# Engineering a nanobody against a DUF5071 protein

The target is a DUF5071 domain-containing protein from Spirochaetota; the sequence shown may be a single domain of it.

Target sequence: MELSKNEYPFYKPILKDLFEWIQDINWPVARYIVPLLIKSGKDVLPIVKEILDSTDDVWKYWTLTCVISEMPPDILKGLEPDLLRIKNNPTTSEIMEELPQIALELLEKI

The site is largely helical. It combines aromatic Y61 and W62, aliphatic I25, V34, I102 and L106, small T65, C66 and S69, and acidic E70, E97, E98 and E105. The binder is a 126-residue nanobody that engages this surface through CDR3.

Starting nanobody: QVQLVESGGGLVQAGGSLRLSCAVSGRTFSTLVMGWFRQAPGKEREFVAGINLDGSITYVADSAKGRFTISRDNAKNSVYLQMDSLKPEDTALYYCAAPELSPTRYMDTEILYKYWGQGTQVTVSS

Folding the sequences together gives this model.
Amino acid sequence: MELSKNEYPFYKPILKDLFEWIQDINWPVARYIVPLLIKSGKDVLPIVKEILDSTDDVWKYWTLTCVISEMPPDILKGLEPDLLRIKNNPTTSEIMEELPQIALELLEKI
Amino acid sequence: QVQLVESGGGLVQAGGSLRLSCAVSGRTFSTLVMGWFRQAPGKEREFVAGINLDGSITYVADSAKGRFTISRDNAKNSVYLQMDSLKPEDTALYYCAAPELSPTRYMDTEILYKYWGQGTQVTVSS
Repeated sequence: MELSKNEYPFYKPILKDLFEWIQDINWPVARYIVPLLIKSGKDVLPIVKEILDSTDDVWKYWTLTCVISEMPPDILKGLEPDLLRIKNNPTTSEIMEELPQIALELLEKI
Repeated sequence: QVQLVESGGGLVQAGGSLRLSCAVSGRTFSTLVMGWFRQAPGKEREFVAGINLDGSITYVADSAKGRFTISRDNAKNSVYLQMDSLKPEDTALYYCAAPELSPTRYMDTEILYKYWGQGTQVTVSS
């Protein structure tokens, strides 16, 4: 059942806070948080763009590999400019975190 | 989509050997990182070994290092776990698994693995 326009997912107001719990994927709660983030669909996009603009490259990695990788192509398309930047113009730290390869693979799913 | 079928488990005496196989179908095998995990009774599932696309990079968990070898045969769409010098603590249900993307650095990270087999039982008697 899709939530009505007057019913929100009960965790939508804290969605950004939930993303903070996957900064360390080894945190025990992360495995319960990830499915909630995936189920949020396109509502994650503004938060994900903020994460991809940050300096926490490990957080970028878990966000892309655990959450965004499970999204359908139409949602992935909303991140195309961000993924292209990582693929073509990565920072040194992003290279060390293998982010350009992840971005390439996600772009191929669009 | 991706289907993984393990085989080769069984009962073996301590010090013995087994070779596990995992047949992969439903996606191009040569584009998959592959991993082996195991779960002993009453314990959390744990990483055993992983292998990248062409087999040039492998990781083996510390508990199995020097005793277990992971390999792949892309022509047969199969990944293998050769287990030597088996100990009673190796008794577990062994799973092959594959992630959605191709992580090299984080092959030991279970949450990245999307596709799982049913498992094959290995029992090592003392």

Numbering is sequential along each chain and follows no antibody scheme. All structures and outcomes here come from computation, not experiment. Each round modifies the running best, initially the starting nanobody, and is compared with it.

## Round 1: L53R + P103S

Binder L53, in CDR2, has no steady target contact, while P103, in CDR3, only grazes target Y61. After the changes, the interface is predicted to be more stable, and both carry forward.

R53 merely brushes target Q101. S103 hydrogen-bonds to target Y61 and E98 and packs against Y61 and I102, and neighbouring binder T104 gains a hydrogen bond to E98. Adding polar bonds that proline cannot make is a plausible explanation, although the two changes are not tested apart.

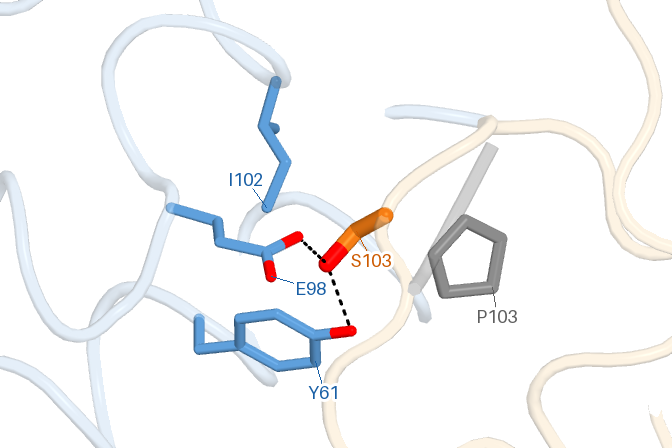
P103S beside target Y61, E98 and I102, with the old side chain gray, the new one orange and target residues blue. Dashes in these pictures mark polar contacts in a single prediction; the discussion ignores those that don't recur across predictions.

## Round 2: T109E + L112G

Binder T109 rests on target W62, and L112 on Y61 and W62. Predicted binding deteriorates sharply, so the running best stands.

The variant has no reliable pose. Glycine removes the leucine's hydrophobic surface and glutamate brings a charge to the tryptophan, either of which could undermine this aromatic patch.

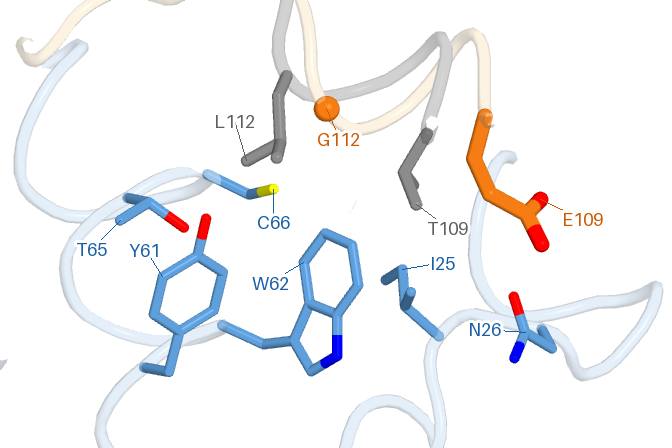
L112G + T109E near target Y61, W62 and T65.

## Round 3: S103G + L112P

Binder S103 hydrogen-bonds to target Y61 and E98, while L112 covers Y61 and W62. The computed verdict is strongly detrimental, and neither change is kept.

No dependable complex emerges. Glycine has no side chain to make those bonds, and proline restricts the backbone, so both contacts and loop shape may suffer.

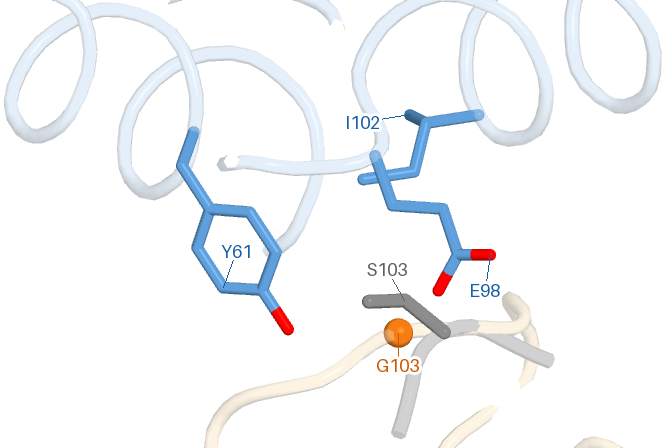
S103G beside target Y61, E98 and I102.

## Round 4: S103D + Y106F

Binder S103 bonds to target Y61 and E98. Binder Y106 packs on target Y61 and W62 and hydrogen-bonds to E97. The modelled interface is far less stable, and the pair is dropped.

The binder cannot be placed with confidence. Phenylalanine lacks the hydroxyl that probably bonds to target E97, and aspartate brings negative charge near E98, but this round cannot separate their effects.

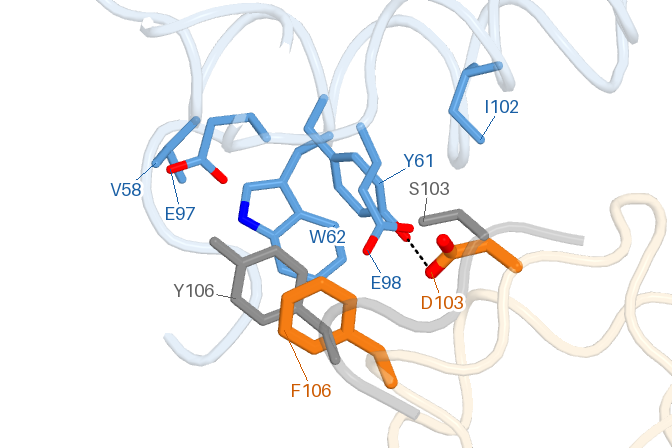
S103D + Y106F among target Y61, W62, E97 and E98.

## Round 5: L101V + Y106N + I111W + K114R

Binder L101 touches target T65, S69 and L106, and Y106 engages Y61, W62 and E97. Binder I111 sits against target I25, R31, V34 and C66, while K114 forms a salt bridge with E70. Binding is expected to deteriorate greatly, and the running best stays.

The pose shifts. V101 touches only target S69 and I102, N106 loses Y61 and E97 while bonding to N26, and W111 trades C66 for A30. R114 keeps the salt bridge, but binder S103 and T104 lose bonds to target E98. Shrinking two side chains while enlarging another probably pulls the loop out of position.

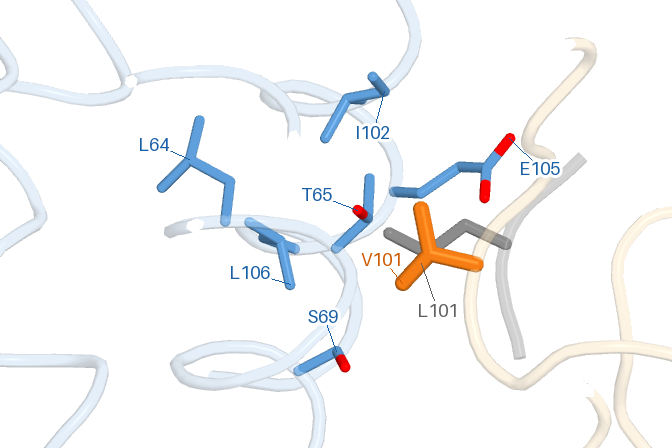
L101V beside target T65, S69, I102 and L106.

## Round 6: L101Y + T104K + L112M + K114N

Binder L101 lies on target T65, S69 and L106, and T104 bonds to E98 through backbone and side chain. Binder L112 covers target Y61 and W62, and K114 pairs with E70. The prediction judges these changes highly detrimental, and they are discarded.

No trustworthy pose remains. Losing the threonine hydroxyl and the salt bridge could both matter, though four simultaneous changes obscure the cause.

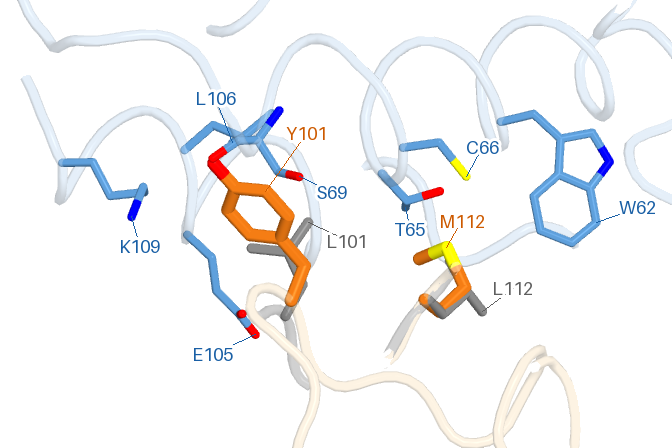
L101Y + L112M laid onto the earlier pose, near target W62, T65, S69 and L106.

## Round 7: T104R + Y106V + L112I + K114D

Binder T104 and Y106 hydrogen-bond to target E98 and E97 respectively. Binder Y106 and L112 share target Y61 and W62, and K114 pairs with E70. The interface is predicted to be much less stable, leaving the running best unchanged.

The model finds no convincing placement. Valine gives up both ring and hydroxyl, while aspartate would likely repel target E70.

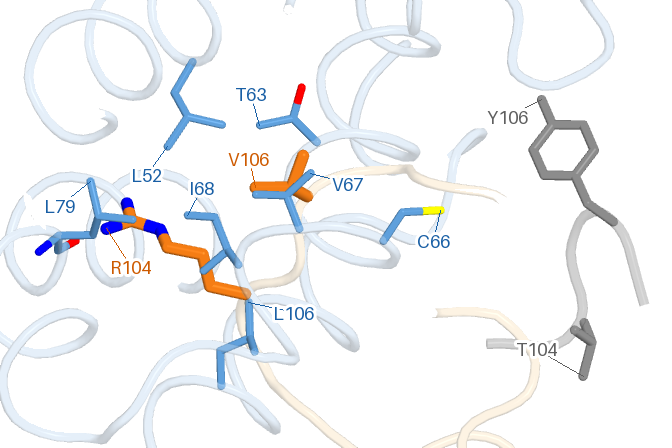
T104R + Y106V laid onto the earlier pose, with target T63, C66, V67 and I68.

## Round 8: S102N + R105N

Binder S102 hydrogen-bonds to target E105 through backbone and side chain. Binder R105 lies along target Y61, E97 and E98, forming a salt bridge with E97. Computed binding falls steeply, so neither change is retained.

The pose is uncertain. Asparagine lacks arginine's reach and charge, and may also fit poorly in the serine's place.

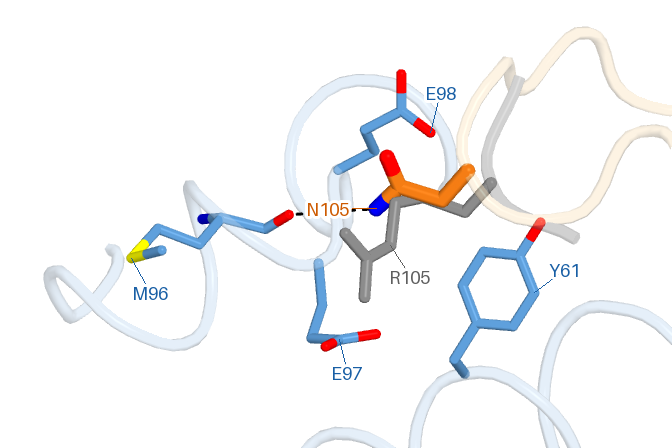
R105N beside target Y61, E97 and E98.

## Round 9: R105Q + L112F

Binder R105 pairs with target E97, and L112 packs on Y61 and W62. The modelled effect is severely detrimental, and the running best holds.

There is no reliable pose to inspect. Glutamine is longer than asparagine but still cannot form the salt bridge, and phenylalanine may crowd the target's rings.

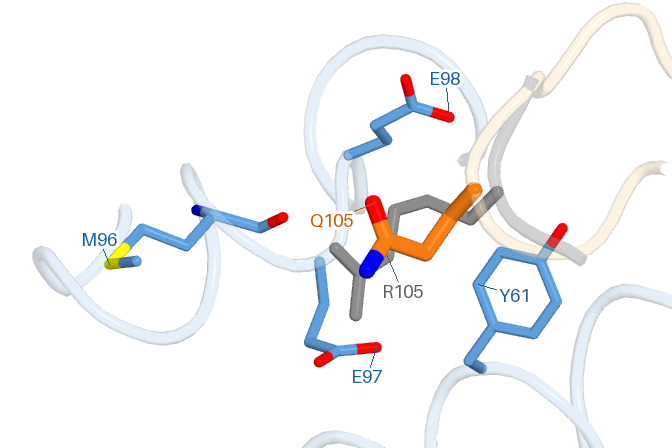
R105Q beside target Y61, E97 and E98.

## Round 10: E100S + L101F

Binder E100 forms a salt bridge with target K109, and L101 contacts T65, S69 and L106. The interface is predicted to be more stable, and this variant becomes the running best.

S100 gives up the salt bridge and only skims target E105. F101 keeps the leucine's partners and adds target I102 and E105. The broader ring plausibly covers these helices more fully, although the serine may also contribute.

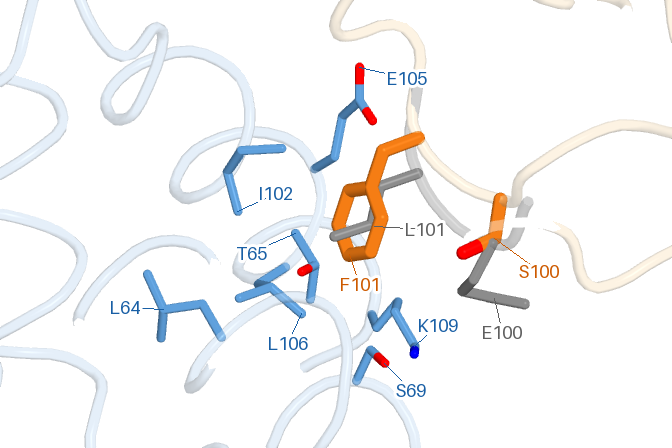
L101F + E100S near target T65, S69, I102, E105, L106 and K109.

## Round 11: L32K + P99R + S103D + D108G

Binder L32, in CDR1, and P99 and D108, in CDR3, make no lasting target contact. Binder S103 bonds to target Y61 and E98. Predicted binding improves, and all four changes carry forward.

K32 and G108 remain out of contact. R99 hydrogen-bonds to target Y61, and binder S102 gains a bond to target Q101. D103 keeps the bond to Y61 and packs against it, E98 and I102, despite sharing E98's charge. The added positive charge may suit this acidic site, but no single change can be credited. Aspartate is tolerated here, which turns suspicion in round 4 toward Y106F.

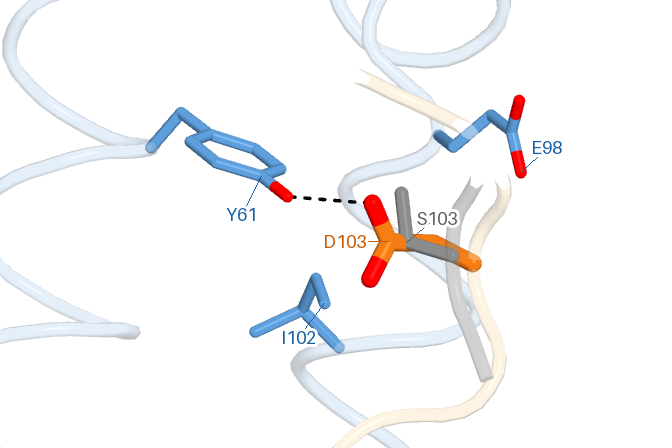
S103D beside target Y61, E98 and I102.

## Round 12: R53E + S100D + F101L + D103P

Binder R53 now has no steady contact, and S100 skims target E105. Binder F101 spans target T65, S69, I102, E105 and L106, while D103 bonds to Y61. The computed verdict is detrimental, and the changes are set aside.

E53 makes no steady contact, but D100 pairs with target K109 and binder K32 with target E105. L101 retains only target T65, and P103 packs on E98, Q101 and I102 without bonding to Y61. The new salt bridges apparently cannot offset the lost packing and hydrogen bonds.

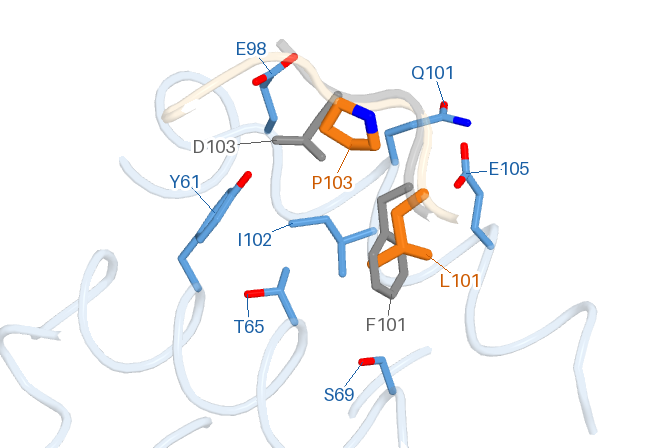
D103P + F101L near target Y61, T65, E98 and I102.

## Round 13: D103N + Y106F

Binder D103 bonds to target Y61 close to the like-charged E98. Binder Y106 packs on target Y61, W62 and E97 and bonds to E97. The modelled interface is far less stable, so the running best stands.

N103 removes the like-charge pairing and bonds to both target Y61 and E98. F106 keeps its aromatic partners but loses E97, and binder T104 loses a bond to target E98. Since asparagine seems well accommodated, the missing tyrosine hydroxyl is the likelier cause, consistent with round 4.

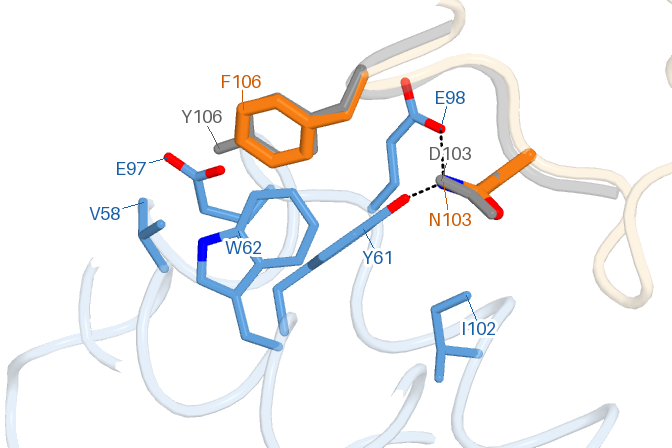
D103N + Y106F among target Y61, W62, E97 and E98.

## Round 14: S102K + L112V

Binder S102 hydrogen-bonds to target Q101 and E105, and L112 covers Y61 and W62. Binding is expected to deteriorate sharply, and both changes are rejected.

No credible pose is found. Lysine complements glutamate in charge but may be too long for the serine's position, while valine may fall short of the rings.

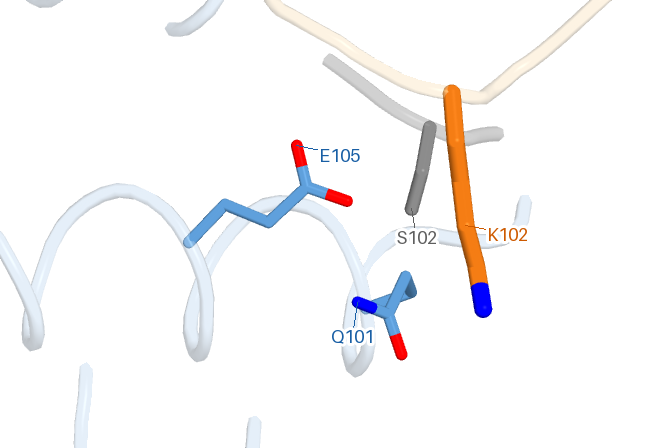
S102K beside target Q101 and E105.

## Round 15: F101L + D103P

Binder F101 spans the patch from target T65 to L106, and D103 bonds to Y61. The predicted effect is strongly detrimental, and the running best remains.

As in round 12, L101 touches only target T65 and P103 makes no bond to Y61. Binder R99, S102 and T104 also lose hydrogen bonds, suggesting that the disturbance spreads along the loop. The milder loss in round 12 implies that R53E + S100D partly compensates.

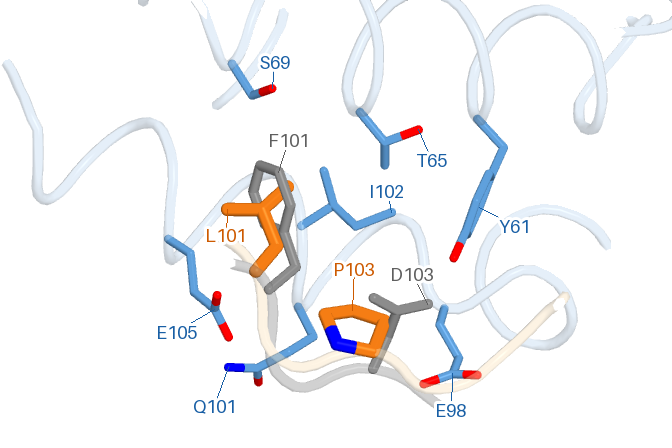
F101L + D103P near target Y61, T65, E98 and I102.

## Round 16: F101Y + Y106H + I111Y + L112I

Binder F101 covers the patch around target I102 and L106, and Y106 bonds to E97. Binder I111 packs on target I25, V34 and C66, and L112 on Y61 and W62. The computed interface is much less stable, and nothing is kept.

The binder has no well-defined placement. The tyrosines add bulk and polarity at largely nonpolar contacts, and histidine may not reach target E97; any of these could be responsible.

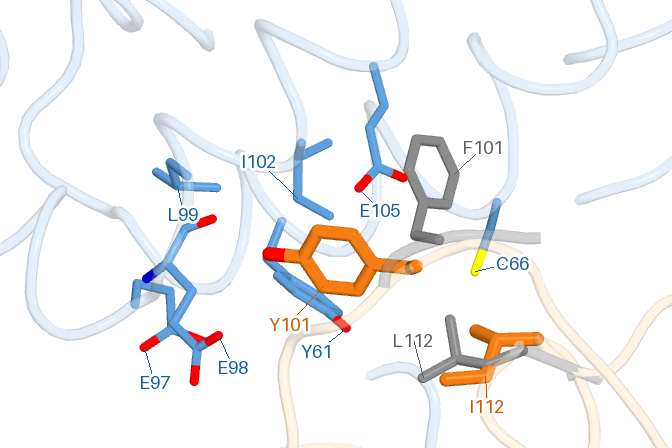
F101Y + L112I laid onto the earlier pose, with target Y61, C66, I102 and E105.

## Round 17: F101E + R105K

Binder F101 packs against target I102, E105, L106 and their neighbours, while R105 pairs with E97. Predicted binding deteriorates greatly, and the running best is retained.

The pose is unreliable. Glutamate would put a charge on hydrophobic surface beside target E105, and lysine preserves arginine's charge but not its flat, hydrogen-bonding tip.

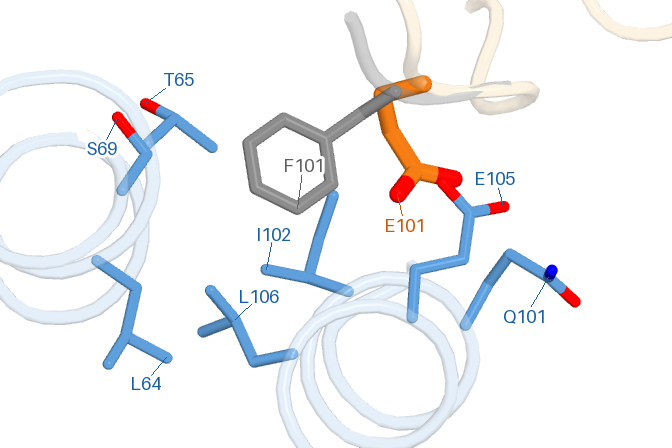
F101E laid onto the earlier pose, beside target T65, I102, E105 and L106.

## The resulting design

The overall best is the round 11 variant, carrying L32K + L53R + P99R + E100S + L101F + P103D + D108G. It has a confidently modelled interface and is predicted to bind far better than the starting nanobody.

Final nanobody: QVQLVESGGGLVQAGGSLRLSCAVSGRTFSTKVMGWFRQAPGKEREFVAGINRDGSITYVADSAKGRFTISRDNAKNSVYLQMDSLKPEDTALYYCAARSFSDTRYMGTEILYKYWGQGTQVTVSS

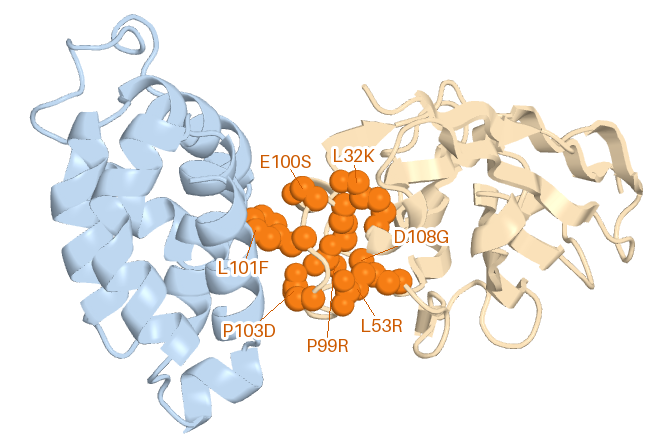
The final complex, with the target pale blue, the binder pale orange and side chains that differ from the start as orange spheres.

## What this target wants from a binder

The predictions favor a CDR3 that combines hydrophobic packing with well-placed polar groups. Binder F101 supplies a nonpolar ring for target T65, S69, I102 and L106. Binder I111 fits against target I25, V34 and C66, while T109 and L112 cover W62, with L112 also reaching Y61.

Among the polar contacts, the predictions favor small hydroxyl-bearing residues at binder 102 and 104, facing target E105 and E98. Binder 103 suits a short hydrogen-bonding side chain, serine or aspartate, directed at target Y61, which R99 also reaches. Target E97 is best served by arginine at binder 105 and tyrosine at 106, and target E70 by a positive charge at 114.

The predictions disfavor removing the Y106 hydroxyl, replacing R105 or L112 even conservatively, making position 101 small or charged, and putting glycine or proline at 103. Because every change is tested in combination, these preferences remain inferences about individual positions.